Nanobody binding to a Lentzea helix-turn-helix protein

The binder covers a surface of helices and adjoining loops on a helix-turn-helix domain-containing protein from Lentzea. Every structure described here, and every rise or fall in binding, is computed rather than measured.

Target sequence: MPLSEDNSPFEMARRATRKAEFTRALKQLLKESELSLKQLAEKAGSELPRTTAHNLVTKQFPKREGQLRAFLTGCGVSTEDITRWVKEWQRLLFNEQQADSPDASA

Starting nanobody (VHH): QVQLQESGGGLVQAGGSLRLSCAASGTLSIINAMGWYRQAPGKERELVAGIYSNSGFYYADSVKSRFTISRDNAKNTVYLQMNSLKPEDTAVYYCAARNLDDNTQWYWGQGTQVTVSS

Backbone model:
């Protein structure tokens, strides 16, 4: 089955500017893998309990690199592509949070 | 609850090096990620580098291979080694810290000026 890179879950993650958009990318990746959350948790092991996997596709940005890697591995993402996903996760981990420092313009 | 103090900024010629330090004090058990941001006049603040685990580092593409973030485990101090400095690296550099386990706000330092002359 041909998959366009423009339509891929990774392209959704790469274009994401907000953490919620990254969550949608993971949800789409799980959908395309055709796994249930139970199957994903079984493949991913103890790093990714079923409840955590559910949260990652519904409402929660991955808090730790290991959780993300376990999710991606469980969905069958190659080692090379996992590195690309992690780079986008790192960007959002540090970038989406607005500076809370006093704003001189105020 | 967390105070951050940057140091090590200054004036340096292009091609030179500086090492920035960020010392954290206060309730340090709530801090497990730290990063450096910079803001040049008239520009938005941008992420430069971050550290979020013993081996988890992030670098913006513009500083990759020239800057190195590191941590002194004994001092709760994070460093930014800046090599091969260019005039476009001129900015106020800010240290920031947070707890990844809690949806809490970032703690910020006051900033330190780095000026790179040609």
């Amino acid at each position: 089955m041909p998959l366009s890179e423009d339509n891929s879950p990774f392209e959704m993650a790469r274009r994401a500017t907000r953490k919620a958009e990254f969550t949608r990318a993971l949800k789409q990746l799980l959908k395309e893998s055709e796994l249930s959350l139970k199957q994903l948790a079984e493949k991913a092991g103890s790093e990714l309990p079923r409840t955590t996997a559910h949260n990652l596709v519904t409402k929660q940005f991955p808090k730790r690199e290991g959780q993300l890697r376990a999710f991606l591995t469980g969905c069958g993402v190659s080692t090379e592509d996992i590195t690309r996903w992690v780079k986008e996760w790192q960007r959002l981990l540090f970038n989406e949070q607005q500076a809370d420092s006093p704003d001189a313009s105020a | 609850q967390v105070q951050l103090q940057e140091s090590g900024g200054g004036l340096v010629q292009a091609g030179g090096s500086l090492r920035l330090s960020c010392a954290a004090s206060g309730t340090l058990s709530i801090i497990n990620a730290m990063g450096w941001y910079r803001q040049a006049p008239g520009k938005e603040r941008e992420l430069v580098a971050g550290i979020y685990s013993n081996s988890g580092f992030y670098y913006a593409d513009s500083v990759k291979s020239r800057f190195t973030i590191s941590r002194d485990n004994a001092k709760n101090t994070v460093y930014l080694q800046m090599n091969s400095l260019k005039p476009e690296d001129t900015a106020v550099y800010y240290c920031a810290a947070r707890n990844l386990d809690d949806n809490t706000q970032w703690y910020w330092g006051q900033g330190t000026q780095v000026t790179v002359s040609s």

Numbering runs sequentially along each chain, not by an antibody scheme. At the start, binder Y37, L47 and W106 meet target F94, while Y52 and Y58 in CDR2 lie against the helix carrying target Q90. Each candidate is made by editing the template, the best design so far, and is compared with it.

1. With G35L, G56H and R98Y, computed binding goes down sharply. In the template, binder G35 (CDR1) grazes target F94, G56 (CDR2) grazes target E65, and R98 (CDR3) sits near the like charge of target K19. The candidate has no reliable pose. Replacing two glycines with bulky residues may crowd the interface, but no single edit can be blamed.

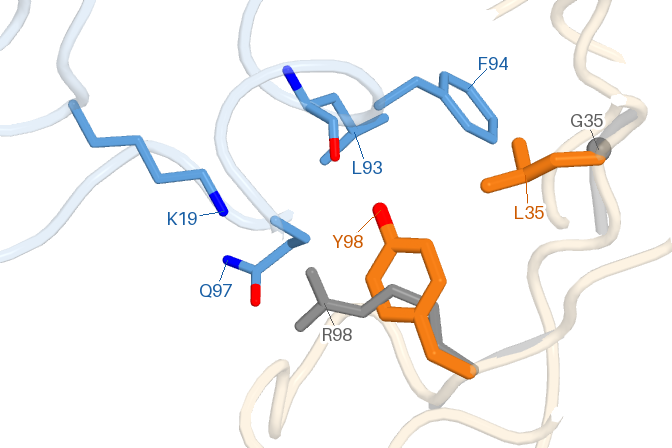
R98Y and G35L laid onto the template's pose near target K19, L93, F94 and Q97, with old side chains gray, new ones orange and target residues blue. The close-ups each come from a single predicted structure, whose polar contacts are dashed; the text goes by what most predictions agree on, which may be fewer bonds.

2. The CDR2 edits G50D and Y52L, with L100Q in CDR3, are predicted to be very damaging. No convincing complex forms. Leucine cannot make the hydrogen bonds that binder Y52 offers target E65 and Q90. The other edits put a charge beside target F94 and a polar group against target L93, both plausibly poor matches for nonpolar neighbours.

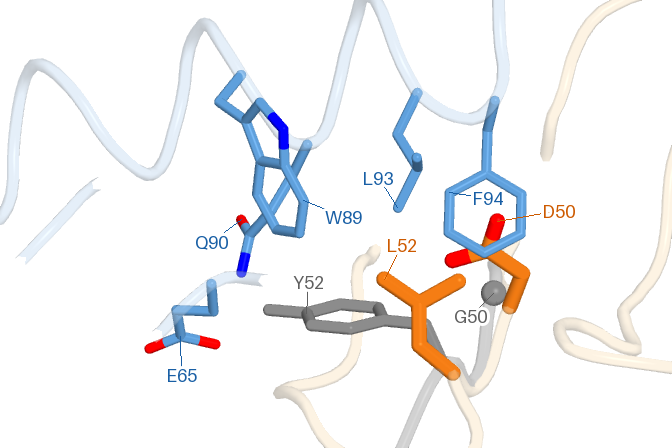
Y52L and G50D laid onto the template's pose near target E65, Q90 and F94.

3. Computed binding goes up with S53E alone. The CDR2 serine has no stable contact, whereas glutamate lies against target R64, forms a salt bridge with it and hydrogen-bonds to the backbone of target E65. These gains apparently outweigh repulsion from the E65 side chain. This candidate becomes the template.

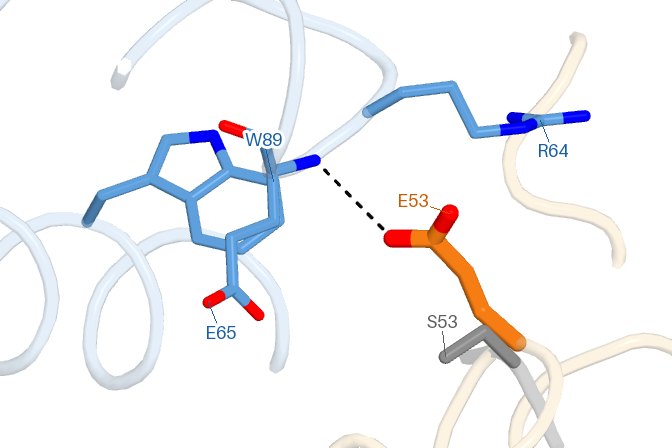
S53E beside target R64, E65 and W89.

4. Combining Y52L, E53D and N103P sends computed binding far down, with no dependable pose. Binder position 52 again loses its hydroxyl, and aspartate keeps the charge of E53 but may be too short to reach target R64. Proline also constrains CDR3 where N103 brushes target K19. Their shares of the loss cannot be separated.

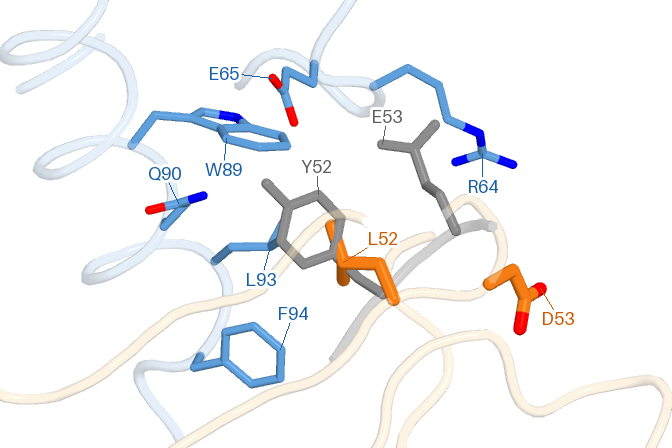
Y52L and E53D laid onto the template's pose near target R64, E65 and Q90.

5. Together, N32D, N54L and N103D are predicted to be advantageous. Binder D103, replacing an asparagine that only brushes target K19, forms a salt bridge with target K63. Neither D32 (CDR1) nor L54 (CDR2) holds a lasting contact. The pose shifts: binder Y58 gains hydrogen bonds to target Q90 and the K87 backbone and packs against F94, while Y52 loses its bond to Q90. The new charge pair or the repositioning could explain the gain. All three edits carry forward.

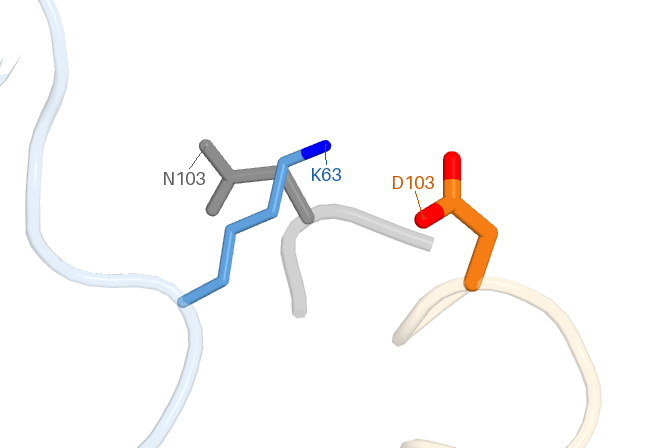
N103D beside target K63, with the old binder laid onto the new pose.

6. Y52T, G56T and F57P, all in CDR2, make computed binding go up. Binder T52 gives up the tyrosine's contact with target L93 but keeps the hydrogen bond to E65 and the packing against W89, Q90 and F94. T56, replacing a glycine that barely reaches target Q90, adds a second hydrogen bond to E65 and a backbone bond to Q90. P57 makes little contact. As the pose shifts again, binder E53 re-engages target R64, although Y58 loses its hydrogen bonds. Two compact hydroxyl groups seem well suited to the target's carboxylate. The three edits enter the template.

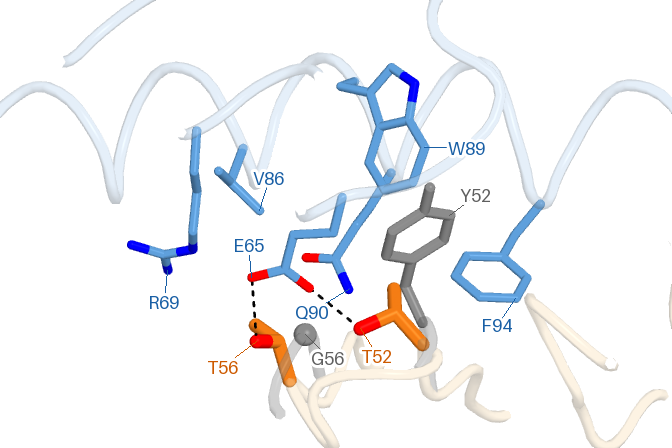
Y52T and G56T near target E65, W89, Q90 and F94, with the old binder laid onto the new pose.

7. For E53S, T56D and Y58H, the predicted damage is large. Binder S53 loses the salt bridge to target R64 and the bonds to the E65 and G66 backbone. D56 keeps its backbone bond to target Q90 but lets go of E65, as might be expected of two acids. Where binder Y58 covers target K87, Q90, R91 and F94, histidine packs only against R91.

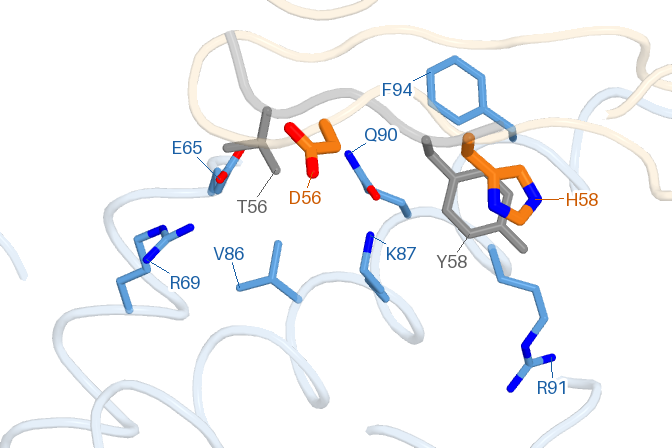
Y58H and T56D near target E65, K87, Q90, R91 and F94.

8. P57Y on its own takes computed binding steeply down. Both residues barely meet the target around Q90, so direct contacts explain little. Elsewhere, binder T52 loses target F94, and E53 loses its packing on target R64 and its bond to the E65 backbone. Proline may hold this version of CDR2 in a shape that positions its neighbours.

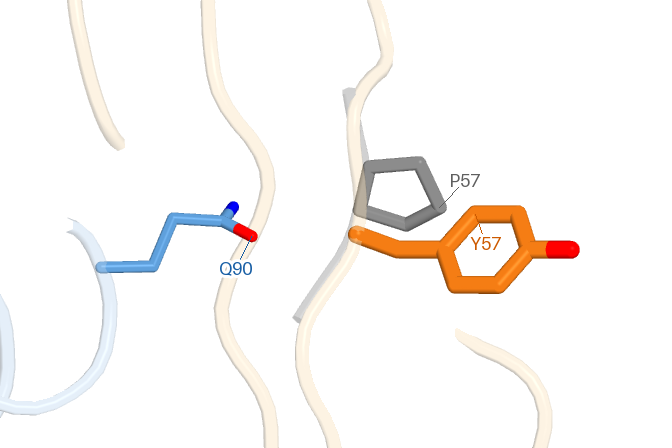
P57Y beside target Q90.

9. Computed binding goes down with M34I, I51F and P57T. Binder positions 34 and 51 only skim target F94 before and after, as position 57 does Q90. Some hydrogen bonds appear elsewhere, but binder T56, Y58 and W106 lose packing against target E65, F94 and L93, respectively. The effect looks indirect, perhaps arising from the lost proline or from altered packing inside the nanobody.

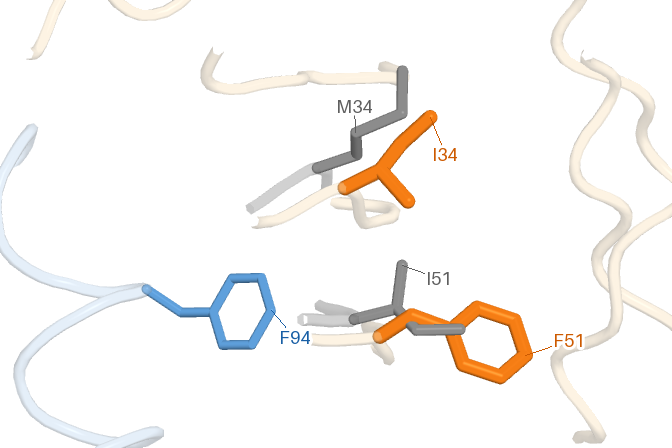
M34I and I51F near target F94.

10. The set M34Q, G50K and Y58S is predicted to be severely damaging, and its placement on the target is uncertain. Lysine brings length and charge to a glycine position beside target F94, and glutamine makes another nearby position more polar. Serine removes the binder's aromatic ring from the target helix. Any of these could contribute.

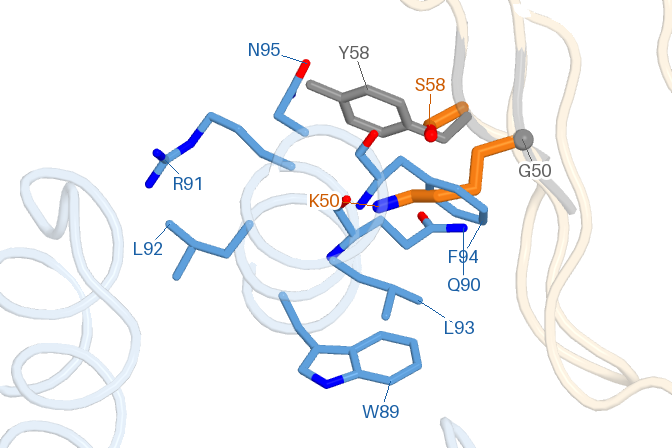
Y58S and G50K laid onto the template's pose near target Q90, R91 and F94.

11. G50E, I51M and Y58N bring a large drop in computed binding. Again no trustworthy pose emerges. Binder positions 50 and 51 both border target F94, and asparagine is probably too small to cover the helix as Y58 does. Both charges have now fared badly at position 50, though always alongside other edits.

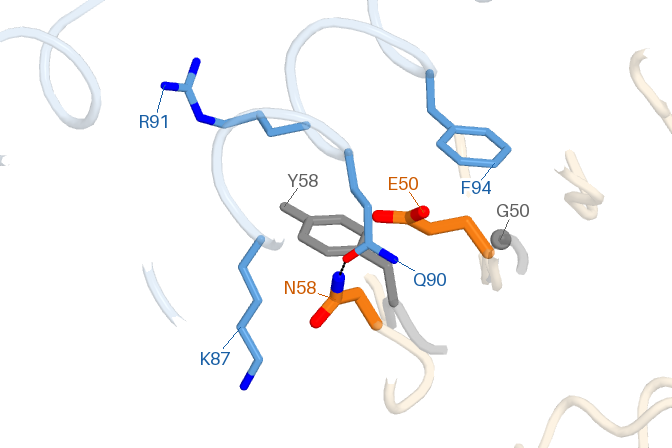
Y58N and G50E near target K87, Q90, R91 and F94.

12. When I30P, L54R and Y58W are combined, computed binding goes down. Binder position 30 in CDR1 stays out of steady contact. R54 rests against target E65, as the leucine does, but brings its charge near target R69, and binder E53 loses its salt bridge. W58 keeps target Q90 and R91 but loses K87 and F94, suggesting that a larger ring need not cover more.

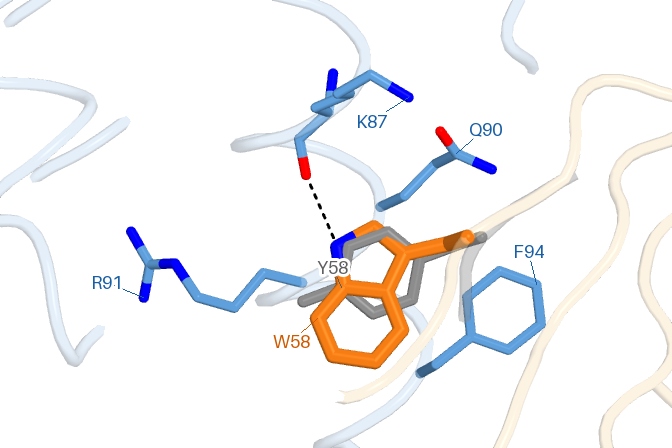
Y58W beside target K87, Q90, R91 and F94.

13. The single edit Y58V is predicted to be highly damaging. Valine still meets target Q90 and F94 but no longer packs against K87 or R91. Despite new hydrogen bonds elsewhere, binder E53 loses its bonds to the target backbone and T56 its packing on target E65. This isolates the value of Y58, whose ring seems both to span the helix and to seat the rest of CDR2.

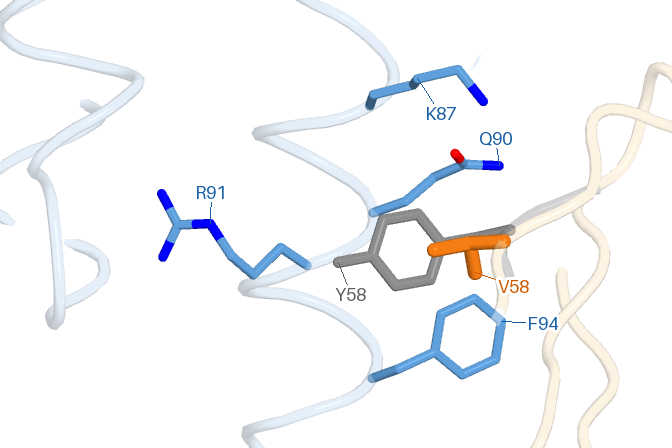
Y58V beside target K87, Q90, R91 and F94.

14. With G50A, T56L and R98Y, computed binding falls a long way and no pose is well supported. Leucine removes the hydroxyl that binder T56 offers target E65. Tyrosine removes the salt bridge that binder R98 makes with target E96 in this template. Even alanine may crowd position 50 beside target F94, but the other edits could account for the loss.

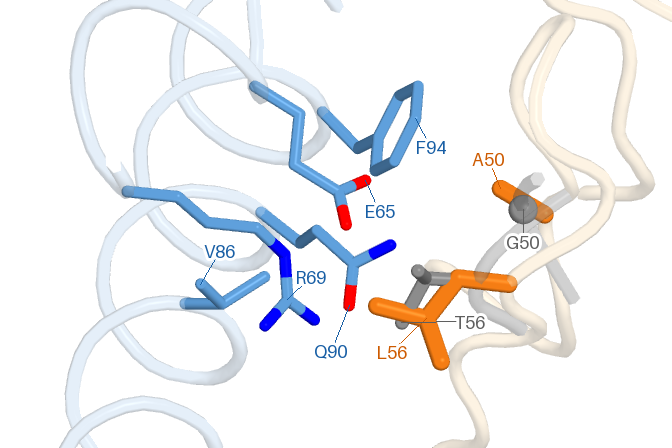
T56L and G50A near target E65, Q90 and F94.

15. D32T, M34A and T104G are predicted to be advantageous. In CDR1, binder T32 packs against target R64, which the aspartate only grazes, while A34 remains marginal to target F94. In CDR3, position 104 trades a faint contact with target K63 for one with E96, and R98 loses a bond to the K63 backbone. Closer packing on R64 may help, but the contacts explain the gain only partly. This becomes the template.

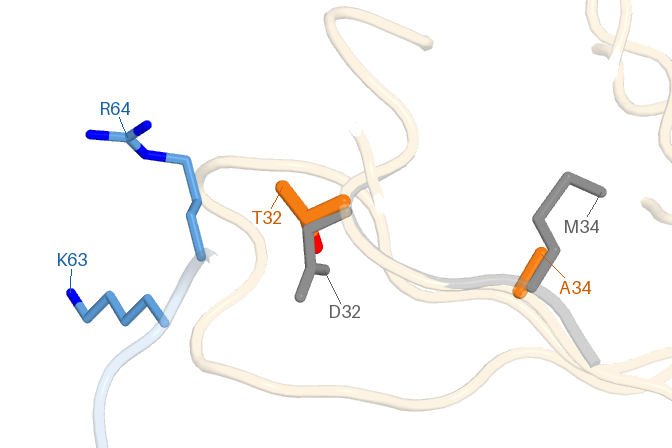
D32T and M34A, with target K63 and R64.

16. Computed binding goes down heavily with T52K, L54K and Y58E, leaving no credible pose. Lysine might seem a good partner for target E65, but at binder position 52 it must fit among target W89, Q90 and F94. K54 may face repulsion from target R69, and E58 gives up the ring that spans the helix.

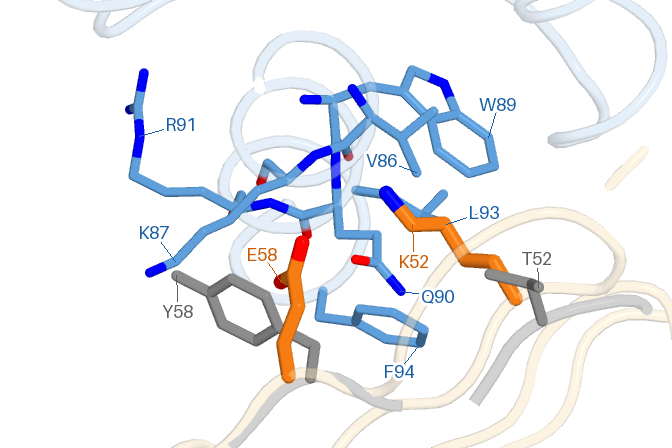
T52K and Y58E laid onto the template's pose near target K87, W89, Q90, R91 and F94.

Candidate 15 is the best design overall, with a confidently modelled interface and predicted binding far above the start. It carries N32T, M34A, Y52T, S53E, N54L, G56T, F57P, N103D and T104G.

Final sequence: QVQLQESGGGLVQAGGSLRLSCAASGTLSIITAAGWYRQAPGKERELVAGITELSTPYYADSVKSRFTISRDNAKNTVYLQMNSLKPEDTAVYYCAARNLDDDGQWYWGQGTQVTVSS

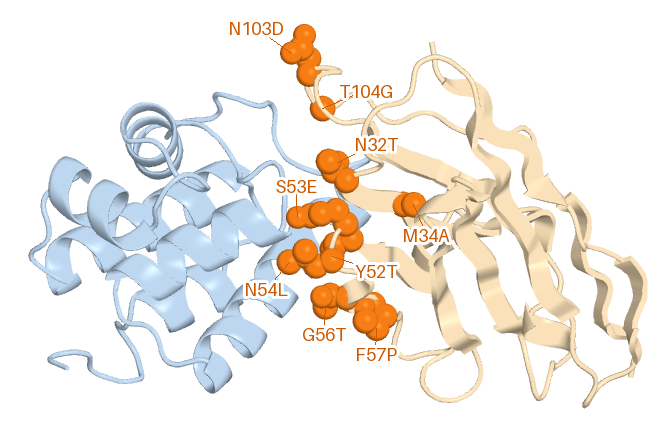
The final complex, with the target pale blue, the binder pale orange and side chains that differ from the start as orange spheres.

The predictions favor a binder that engages two areas of this target. At the loop and helix start formed by target R64, E65 and G66, they favor glutamate at binder position 53, pairing with R64 and bonding to the backbone, and threonine hydroxyls at 52 and 56 for E65. Along the target helix from K87 to F94, they favor tyrosine at binder position 58, with A33, L47, T52 and W106 also enclosing F94 and Y37 bonding to its backbone. Proline at binder position 57 appears to support this arrangement.

They disfavor replacing binder Y58 or P57 in the final CDR2. Less certainly, because the edits came in groups, they argue against any side chain at binder position 50, positive charge at 54, a shorter residue at 53, tyrosine at 98, and loss of the hydroxyl at 52 or 56.